Engineer: The target is small ribosomal subunit protein bS20 from an Acidobacteriota bacterium, and the binder is a nanobody, numbered sequentially along its chain.

Target: MANIKSAAKKARRDVKARLRNRGSRSSLKTQLKSFDALILSGNRAEALKLLPAIFGLVDRAQKTGLIHKNAANRKKSRLSIKVKKLK

Starting nanobody: QVKLEESGGGLVQAGRSLRLSCAASEHLFSFNFMGWFRQAPGKERESVAVIVIGNGFISYADSVKGRFTISRDNAKKTLYLQMNSLKPEDTAVYYCAAIPAKRPSKMSWGQGTQVTVSS

Folding the sequences together gives this model.
């Protein structure tokens, strides 16, 4: 009886965590899309000014387990390269 | 069009505090990012503090961490920058900026407010 209730409680917590993580990844994707739109418009100076904040956002996603360390580093490297290619 | 209006700048002695305000013409939730930037004489404009509106994440420049605090009042459509323990190196024109969610290809900028910190 107790093990069944504990398993049900854990299952509900696991579902809640997966939904929260999915929502957080969607929000991260939206913010990165906004930054990519700034890059596509050719606004290098403005993109450079936001880059530190975007790096912080990616670093927080890594710290909270949304993305792996290597993926976070790759995202930051690719973003830096995209911005530096702008005039 | 989005309008941003800074206020609260001035001349202060080192070690003192100022609070900057940025009044927006739209609800703050219409932006993806808002922030404070500054440009000292002879230098490029740099970010000071940026807030991601959707999740509340805040990024500060290393030079201001622990001294400056960004905050907002959604009902007043206003972004704030509390600047404590001011140093002469903080002397700059401070700008409010935002990226609209519907038009993310362009930052909207205020006209700037001068902050001068005397030693």
């Amino acid at each position: 009886m107790a093990n069944i209730k504990s398993a049900a409680k854990k299952a509900r917590r696991d579902v809640k965590a997966r939904l929260r993580n999915r929502g957080s990844r969607s929000s991260l994707k939206t913010q990165l899309k906004s930054f990519d739109a700034l890059i596509l418009s050719g606004n290098r100076a403005e993109a450079l000014k936001l880059l530190p904040a975007i790096f912080g956002l990616v670093d927080r996603a890594q710290k909270t387990g949304l993305i792996h360390k290597n993926a976070a580093n790759r995202k930051k490297s690719r973003l830096s390269i995209k911005v530096k290619k702008l005039k | 069009q989005v309008k941003l209006e800074e206020s609260g700048g001035g001349l202060v002695q080192a070690g003192r505090s100022l609070r900057l305000s940025c009044a927006a013409s739209e609800h703050l939730f219409s932006f993806n990012f808002m922030g404070w930037f500054r440009q000292a004489p002879g230098k490029e404009r740099e970010s000071v503090a940026v807030i991601v509106i959707g999740n509340g994440f805040i990024s500060y420049a290393d030079s201001v961490k622990g001294r400056f605090t960004i905050s907002r009042d959604n009902a007043k459509k206003t972004l704030y920058l509390q600047m404590n323990s001011l140093k002469p190196e903080d002397t700059a024109v401070y700008y409010c900026a935002a990226i609209p969610a519907k038009r993310p290809s362009k930052m909207s900028w205020g006209q700037g407010t001068q902050v001068t910190v005397s030693s």

Analyst: All structures and binding effects here are computed predictions, not measurements.

Engineer: The first step is S59M/S105V. Binder Ser59, in CDR2, touches target Ala53, and Ser105, in CDR3, makes backbone hydrogen bonds to target Ser41 and Asn43. True or false: the variant and the starting design are predicted to bind about equally?

Analyst: True, about equally, so the starting design remains the incumbent. Met59 adds contact with target Pro52, to no evident benefit. Val105 keeps both hydrogen bonds, as backbone bonds need no serine hydroxyl.

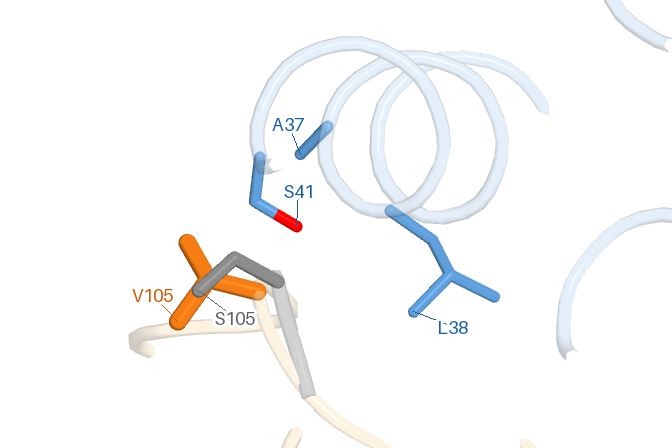
S105V beside target Ala37, Leu38 and Ser41, with the old side chain gray, the new one orange and target residues blue. Dashes in these pictures mark polar contacts in a single prediction; the text goes by what most predictions agree on, which may be fewer bonds.

Engineer: Binder Phe33, in CDR1, rests against target Gln31 and Ile54. Would ordering F33K be expected to give me a better binder?

Analyst: No, a worse one. The variant has no reliable placement on the target. Lysine probably fails to replace the ring's nonpolar surface, and its charge would be costly to bury.

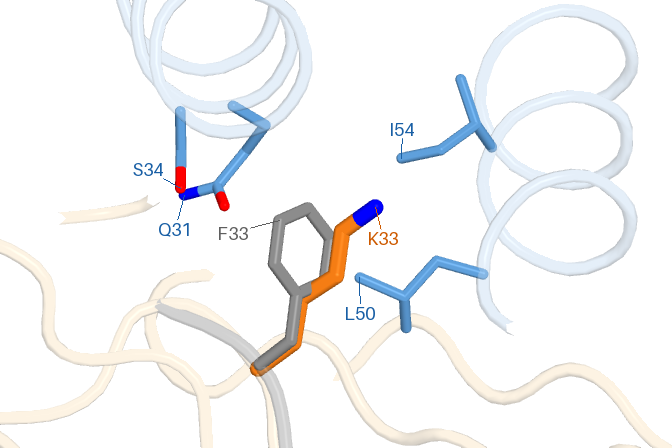
F33K laid onto the earlier pose, near target Gln31, Ser34, Leu50 and Ile54.

Engineer: F33W puts another aromatic where phenylalanine meets target Gln31 and Ile54. Is its predicted effect on affinity positive, negative or null?

Analyst: Negative, so Phe33 stays. The new contacts are uncertain, but aromatic character alone seems insufficient, and the larger indole may not fit.

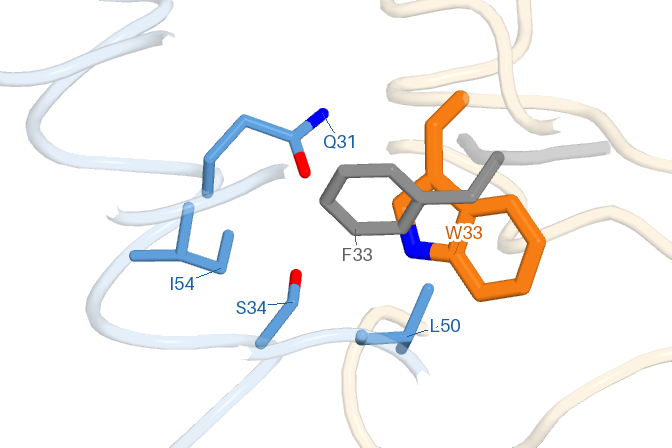
F33W with target Gln31, Ser34, Leu50 and Ile54.

Engineer: Binder Asn32, in CDR1, touches and hydrogen-bonds to target Ser34, while Pro104, in CDR3, lies against target Ser34 and Ala37. For N32G/P104A, which way does predicted binding move?

Analyst: Downward, and no dependable pose emerges. Glycine removes a hydrogen-bonding side chain, and both mutations could loosen their loops. Either might be responsible.

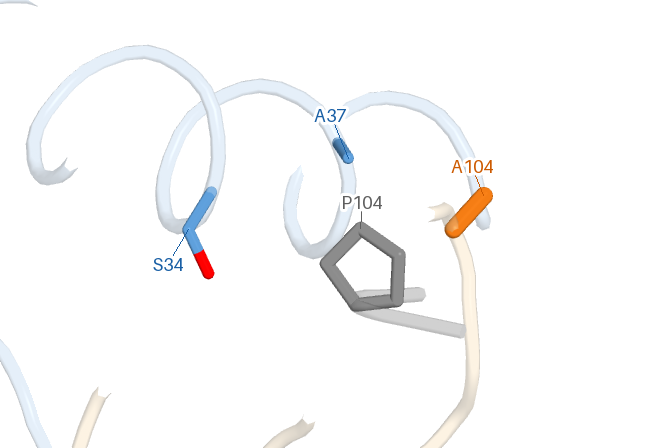
P104A laid onto the earlier pose, beside target Ser34 and Ala37.

Engineer: F33S swaps the ring touching target Gln31 and Ile54 for a small polar group. True or false: predicted binding about equals the incumbent's?

Analyst: False; the variant is predicted to bind worse, with its position unresolved. As lysine, tryptophan and serine all lose, the site probably prefers a nonpolar group of phenylalanine's size.

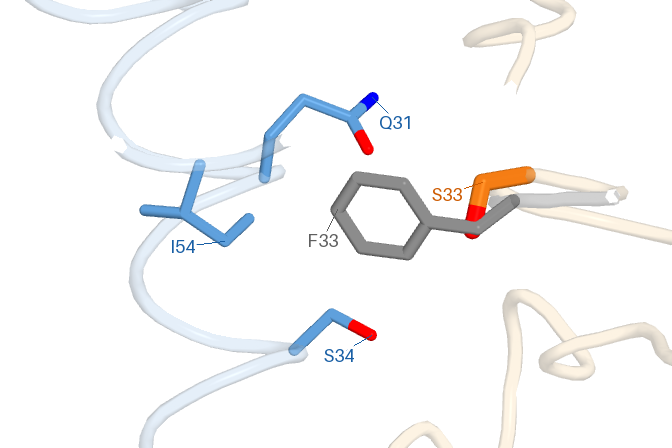
F33S laid onto the earlier pose, near target Gln31, Ser34 and Ile54.

Engineer: Binder Asn55, in CDR2, only grazes target Leu57, and Ser105 has its backbone bonds to target Ser41 and Asn43. Would ordering N55D/S105Y give me a better predicted binder?

Analyst: Yes, a far better one, and it becomes the incumbent. Asp55 touches and hydrogen-bonds to target Ser27 and forms a salt bridge with target Arg60. Tyr105 keeps the backbone bonds and leans on target Ala37.

Elsewhere, binder Phe33 reaches target Leu50 and binder Val52 reaches target Leu57, while binder Asn32 and Val50 lose packing with target Ser34 and Leu50, respectively. The new charge pair is a plausible cause, though this step cannot separate the mutations.

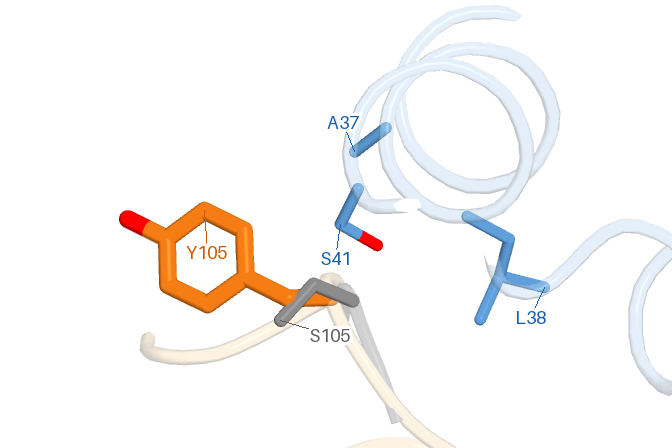
S105Y with target Ala37, Leu38 and Ser41.

Engineer: Binder Pro100, in CDR3, has no consistent contact with the target. Is the computed effect of P100Y on affinity positive, negative or null?

Analyst: Strongly negative, so the incumbent stands. Tyr100 makes no lasting contact either, but the binder shifts. Its Phe33, Asp55 and Pro104 lose packing with target Leu50, Ser27 and Ser34, respectively. In this sequence, the mutation may act indirectly by reshaping CDR3.

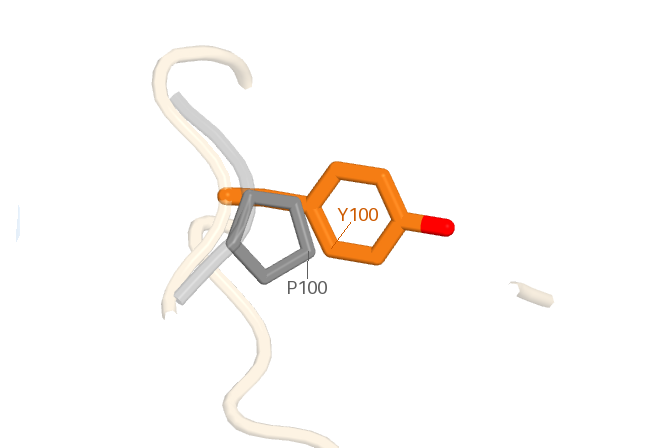
P100Y, with the old binder laid onto the new pose and no target residue close enough to draw.

Engineer: Binder Asp55 engages target Ser27 and Arg60, and Ser59 touches target Ala53. For D55N/S59T, what is the direction of any predicted change in binding?

Analyst: Sharply downward, with no trustworthy pose. Asparagine has nearly aspartate's shape but no charge, so losing the salt bridge is a likely reason. The branched Thr59 could also contribute.

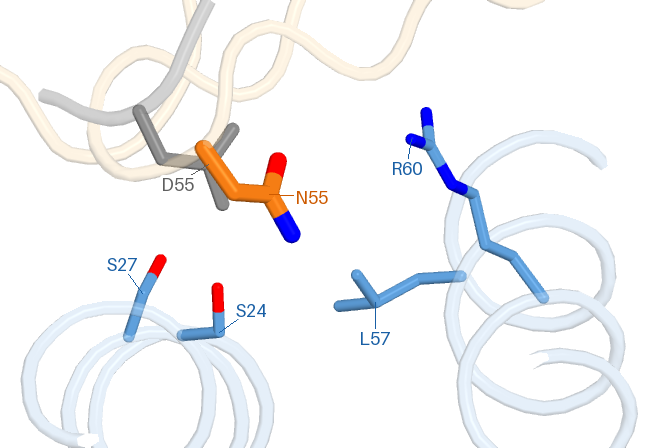
D55N with target Ser24, Ser27, Leu57 and Arg60.

Engineer: N32D/D55L/P104N replaces the asparagine bonded to target Ser34, the aspartate bonded to target Ser27 and Arg60, and the proline against target Ser34 and Ala37. True or false: modelled binding stays about equal?

Analyst: False; it is far worse, and the model cannot place the variant with confidence. Leucine can supply neither of aspartate's polar interactions, which may matter, but the loss cannot be pinned on one mutation.

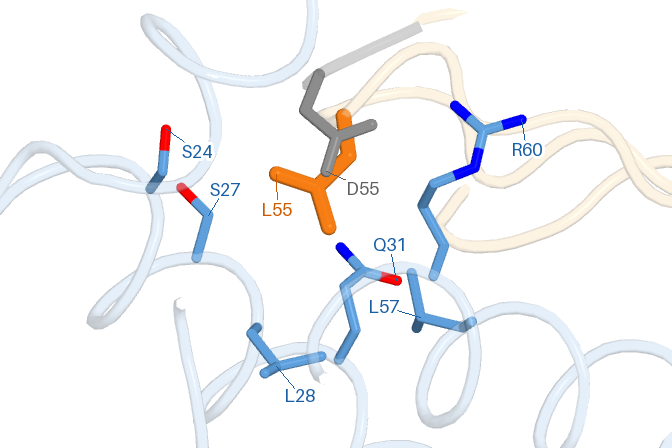
D55L with target residues including Ser27, Leu57 and Arg60.

Engineer: Binder Tyr105 touches target Ala37, with backbone bonds to target Ser41 and Asn43, and Asp55 still holds target Ser27 and Arg60. Should I expect a better binder from ordering D55S/Y105F?

Analyst: No, expect a far worse one. Ser55 merely brushes target Gln31 and Leu57. Phe105 keeps the backbone bonds and rests on target Ser41, while binder Asn32 and Val50 regain their earlier packing. The missing aspartate interactions again look the likeliest cause, although the tyrosine hydroxyl is gone too.

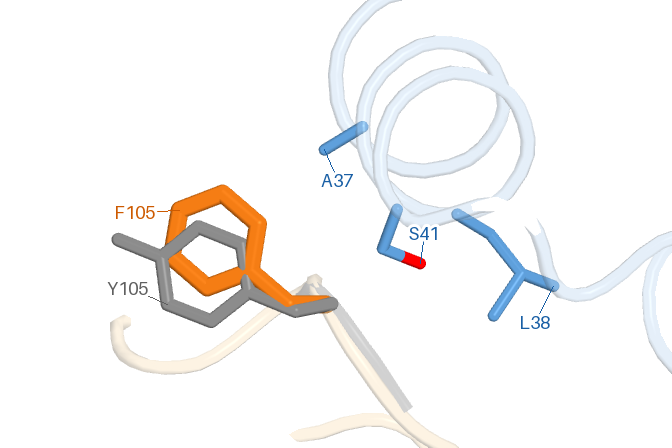
Y105F with target Ala37, Leu38 and Ser41.

Engineer: Binder Val52, in CDR2, sits against target Gln31 and Leu57. Is the predicted effect of V52N on affinity positive, negative or null?

Analyst: Strongly negative, so Val52 stays. The bound geometry is uncertain, but an amide beside the target's leucine would probably shed water without finding enough hydrogen bonds in return.

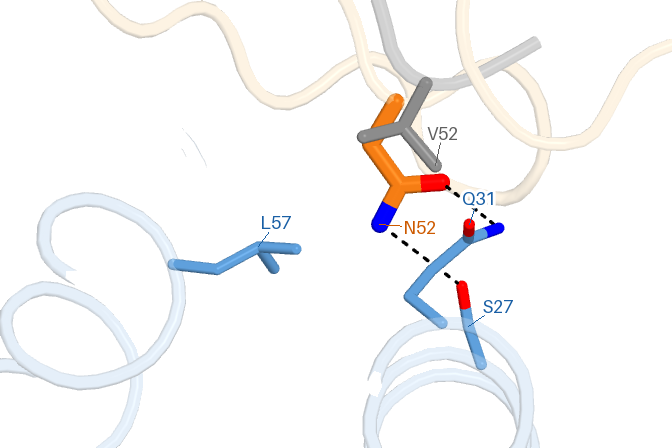
V52N with target Ser27, Gln31 and Leu57.

Engineer: Binder Ser59 touches target Ala53, while Pro100 and Arg103, in CDR3, make no persistent target contact. For S59F/P100Y/R103Y, which way does predicted binding go?

Analyst: Upward, and all three mutations enter the incumbent. Phe59 covers target Pro52 and Ala53, while neither new tyrosine settles against the target. Binder Asn32, Phe33 and Val50 gain contact with target Gln31, Leu57 and Leu50, respectively. Binder Pro104 leaves target Ser34 and Ala37, and Tyr105 loses its backbone bond to target Asn43.

The ring on that nonpolar patch may explain the gain. P100Y is very harmful alone, so its companions apparently offset or alter its effect.

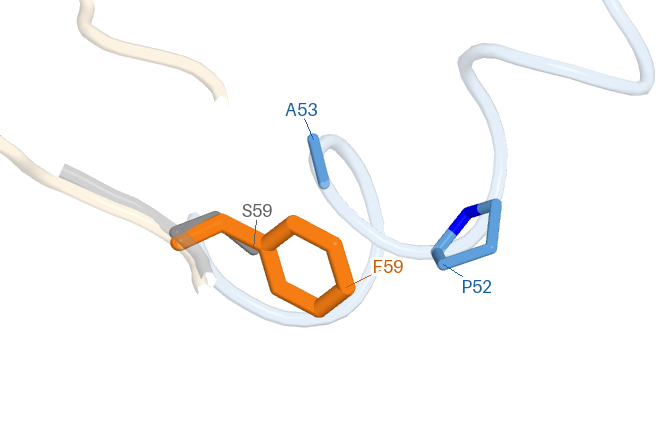
S59F with target Pro52 and Ala53.

Engineer: F59S takes that ring off target Pro52 and Ala53 and keeps the tyrosines. True or false: the variant and the incumbent are predicted to bind about equally?

Analyst: False; predicted binding is far worse, without a clear pose. This isolates Phe59 as important in the present sequence, probably because it buries helix surface that serine cannot cover.

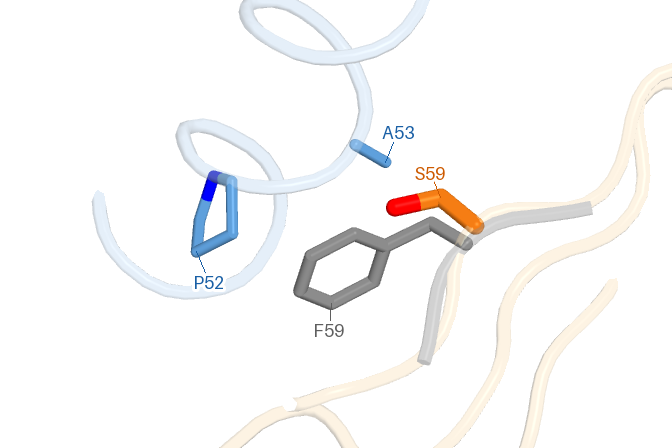
F59S with target Pro52 and Ala53.

Engineer: Binder Phe33 now nestles among target Gln31, Leu50, Ile54 and Leu57. Would ordering F33Y give me a better predicted binder?

Analyst: No, a far worse one. Tyr33 hydrogen-bonds to target Gln31, including its backbone, and still touches it along with target Leu50 and Ile54. However, both Tyr33 and binder Val52 are out of contact with target Leu57. Making room for the hydroxyl may cost more in packing than the new bonds repay.

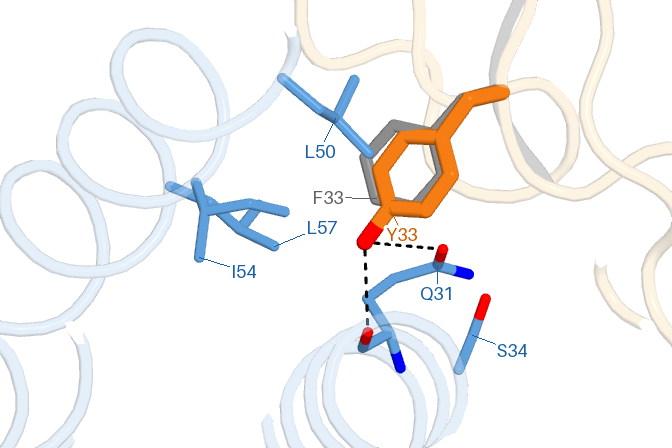
F33Y with target Gln31, Ser34, Leu50, Ile54 and Leu57.

Engineer: Binder Tyr105 currently lies against target Ser34 and Ala37. Is the modelled effect of Y105S on affinity positive, negative or null?

Analyst: Positive, making this the incumbent. Ser105 gives up that packing but recovers the backbone bond to target Asn43. Binder Pro104 regains target Ser34, and binder Met107 gains a backbone bond to target Glu46. Binder Asn32 and Ile99 lose packing with target Gln31 and Leu50, respectively. In this background, the smaller residue may let CDR3 seat better.

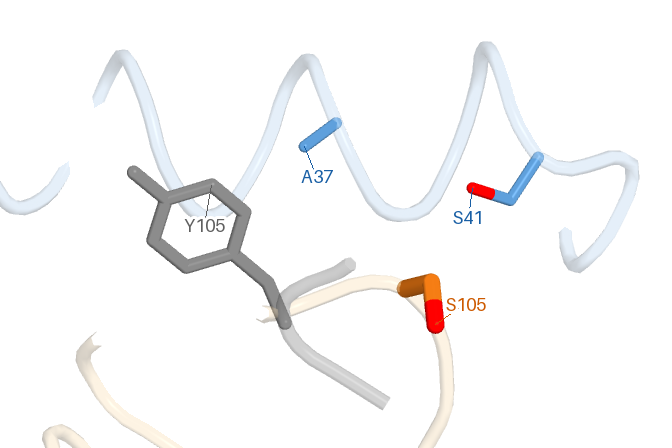
Y105S near target Ala37 and Ser41, with the old binder laid onto the new pose.

Engineer: Binder Phe57, in CDR2, lies over target Gly56, Leu57 and Arg60, and Phe59 covers target Pro52 and Ala53. For F57R/F59W, in which direction does predicted binding change, if at all?

Analyst: Steeply downward, so both phenylalanines stay. Arg57 only skims the target, while Trp59 keeps the old contacts and adds target Gly56. Binder Ser105 gains a backbone bond to target Ser41, but binder Asn32 loses its hydrogen bond to target Gln31, and Asp55 loses its salt bridge. Trading a ring for a positive charge near target Arg60 is the likely problem, though tryptophan may share the blame.

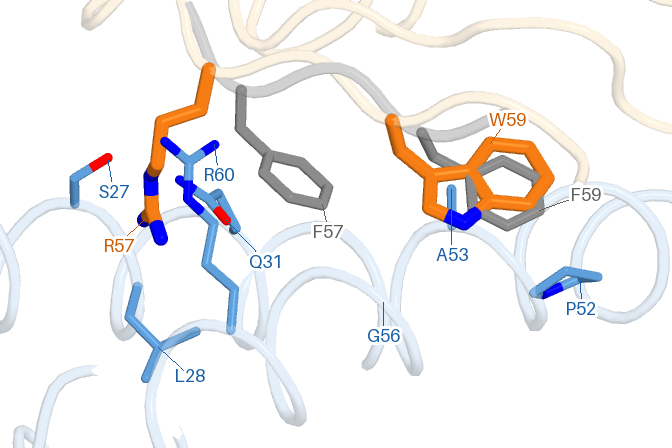
F57R/F59W with target residues including Pro52, Ala53, Gly56 and Arg60.

Engineer: N32F/F59L/P104F replaces the asparagine bonded to target Gln31 and Ser34, the ring on target Pro52 and Ala53, and the proline against target Ser34 and Ala37. True or false: predicted binding about matches the incumbent's?

Analyst: False; it is far worse, and no convincing complex emerges. The new rings may crowd the helix around target Ser34, and leucine may cover less than Phe59 does, but these effects cannot be separated.

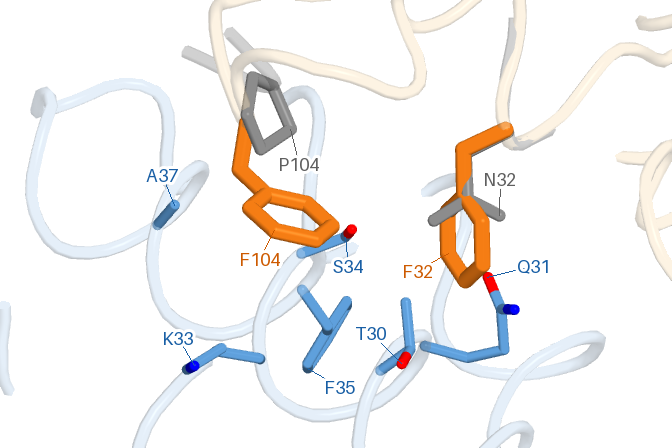
N32F/P104F laid onto the earlier pose, near target residues including Gln31, Ser34 and Ala37.

Engineer: Which design is best overall?

Analyst: The incumbent after Y105S, which carries N55D/S59F/P100Y/R103Y relative to the start. It is predicted to bind far better than the starting design, with a confidently modelled interface.

Final nanobody: QVKLEESGGGLVQAGRSLRLSCAASEHLFSFNFMGWFRQAPGKERESVAVIVIGDGFIFYADSVKGRFTISRDNAKKTLYLQMNSLKPEDTAVYYCAAIYAKYPSKMSWGQGTQVTVSS

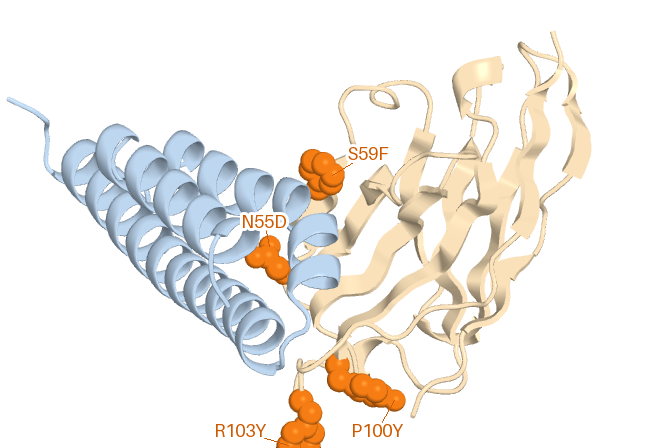
The final complex, with the target pale blue, the binder pale orange and side chains that differ from the start as orange spheres.

Engineer: What does this target want from a binder?

Analyst: The predictions favor closely fitted nonpolar side chains along its helices. Binder Phe33 meets target Gln31, Leu50, Ile54 and Leu57, supported by binder Val50 and Val52. Binder Phe57 covers target Gly56, Leu57 and Arg60, and Phe59 covers target Pro52 and Ala53.

Around these, they favor Asp55 facing target Ser27 and Arg60, though that position never changes alone, and Asn32 bonding to target Gln31 and Ser34. In CDR3 they favor keeping Pro104 and a small Ser105, whose link to target Asn43 is a backbone bond. Binder Met107 and Trp109 bond to target Glu46, and framework Phe37, Arg45 and Trp109 touch target Lys49, but no step tests these. Neither Tyr100 nor Tyr103 shows a benefit of its own.

The predictions argue against lysine, serine or even a larger aromatic at binder position 33, a polar amide at 52, and a return to serine at 59. Less certainly, they disfavor a neutral residue at 55, a positive charge at 57, and bulky rings at 32 and 104.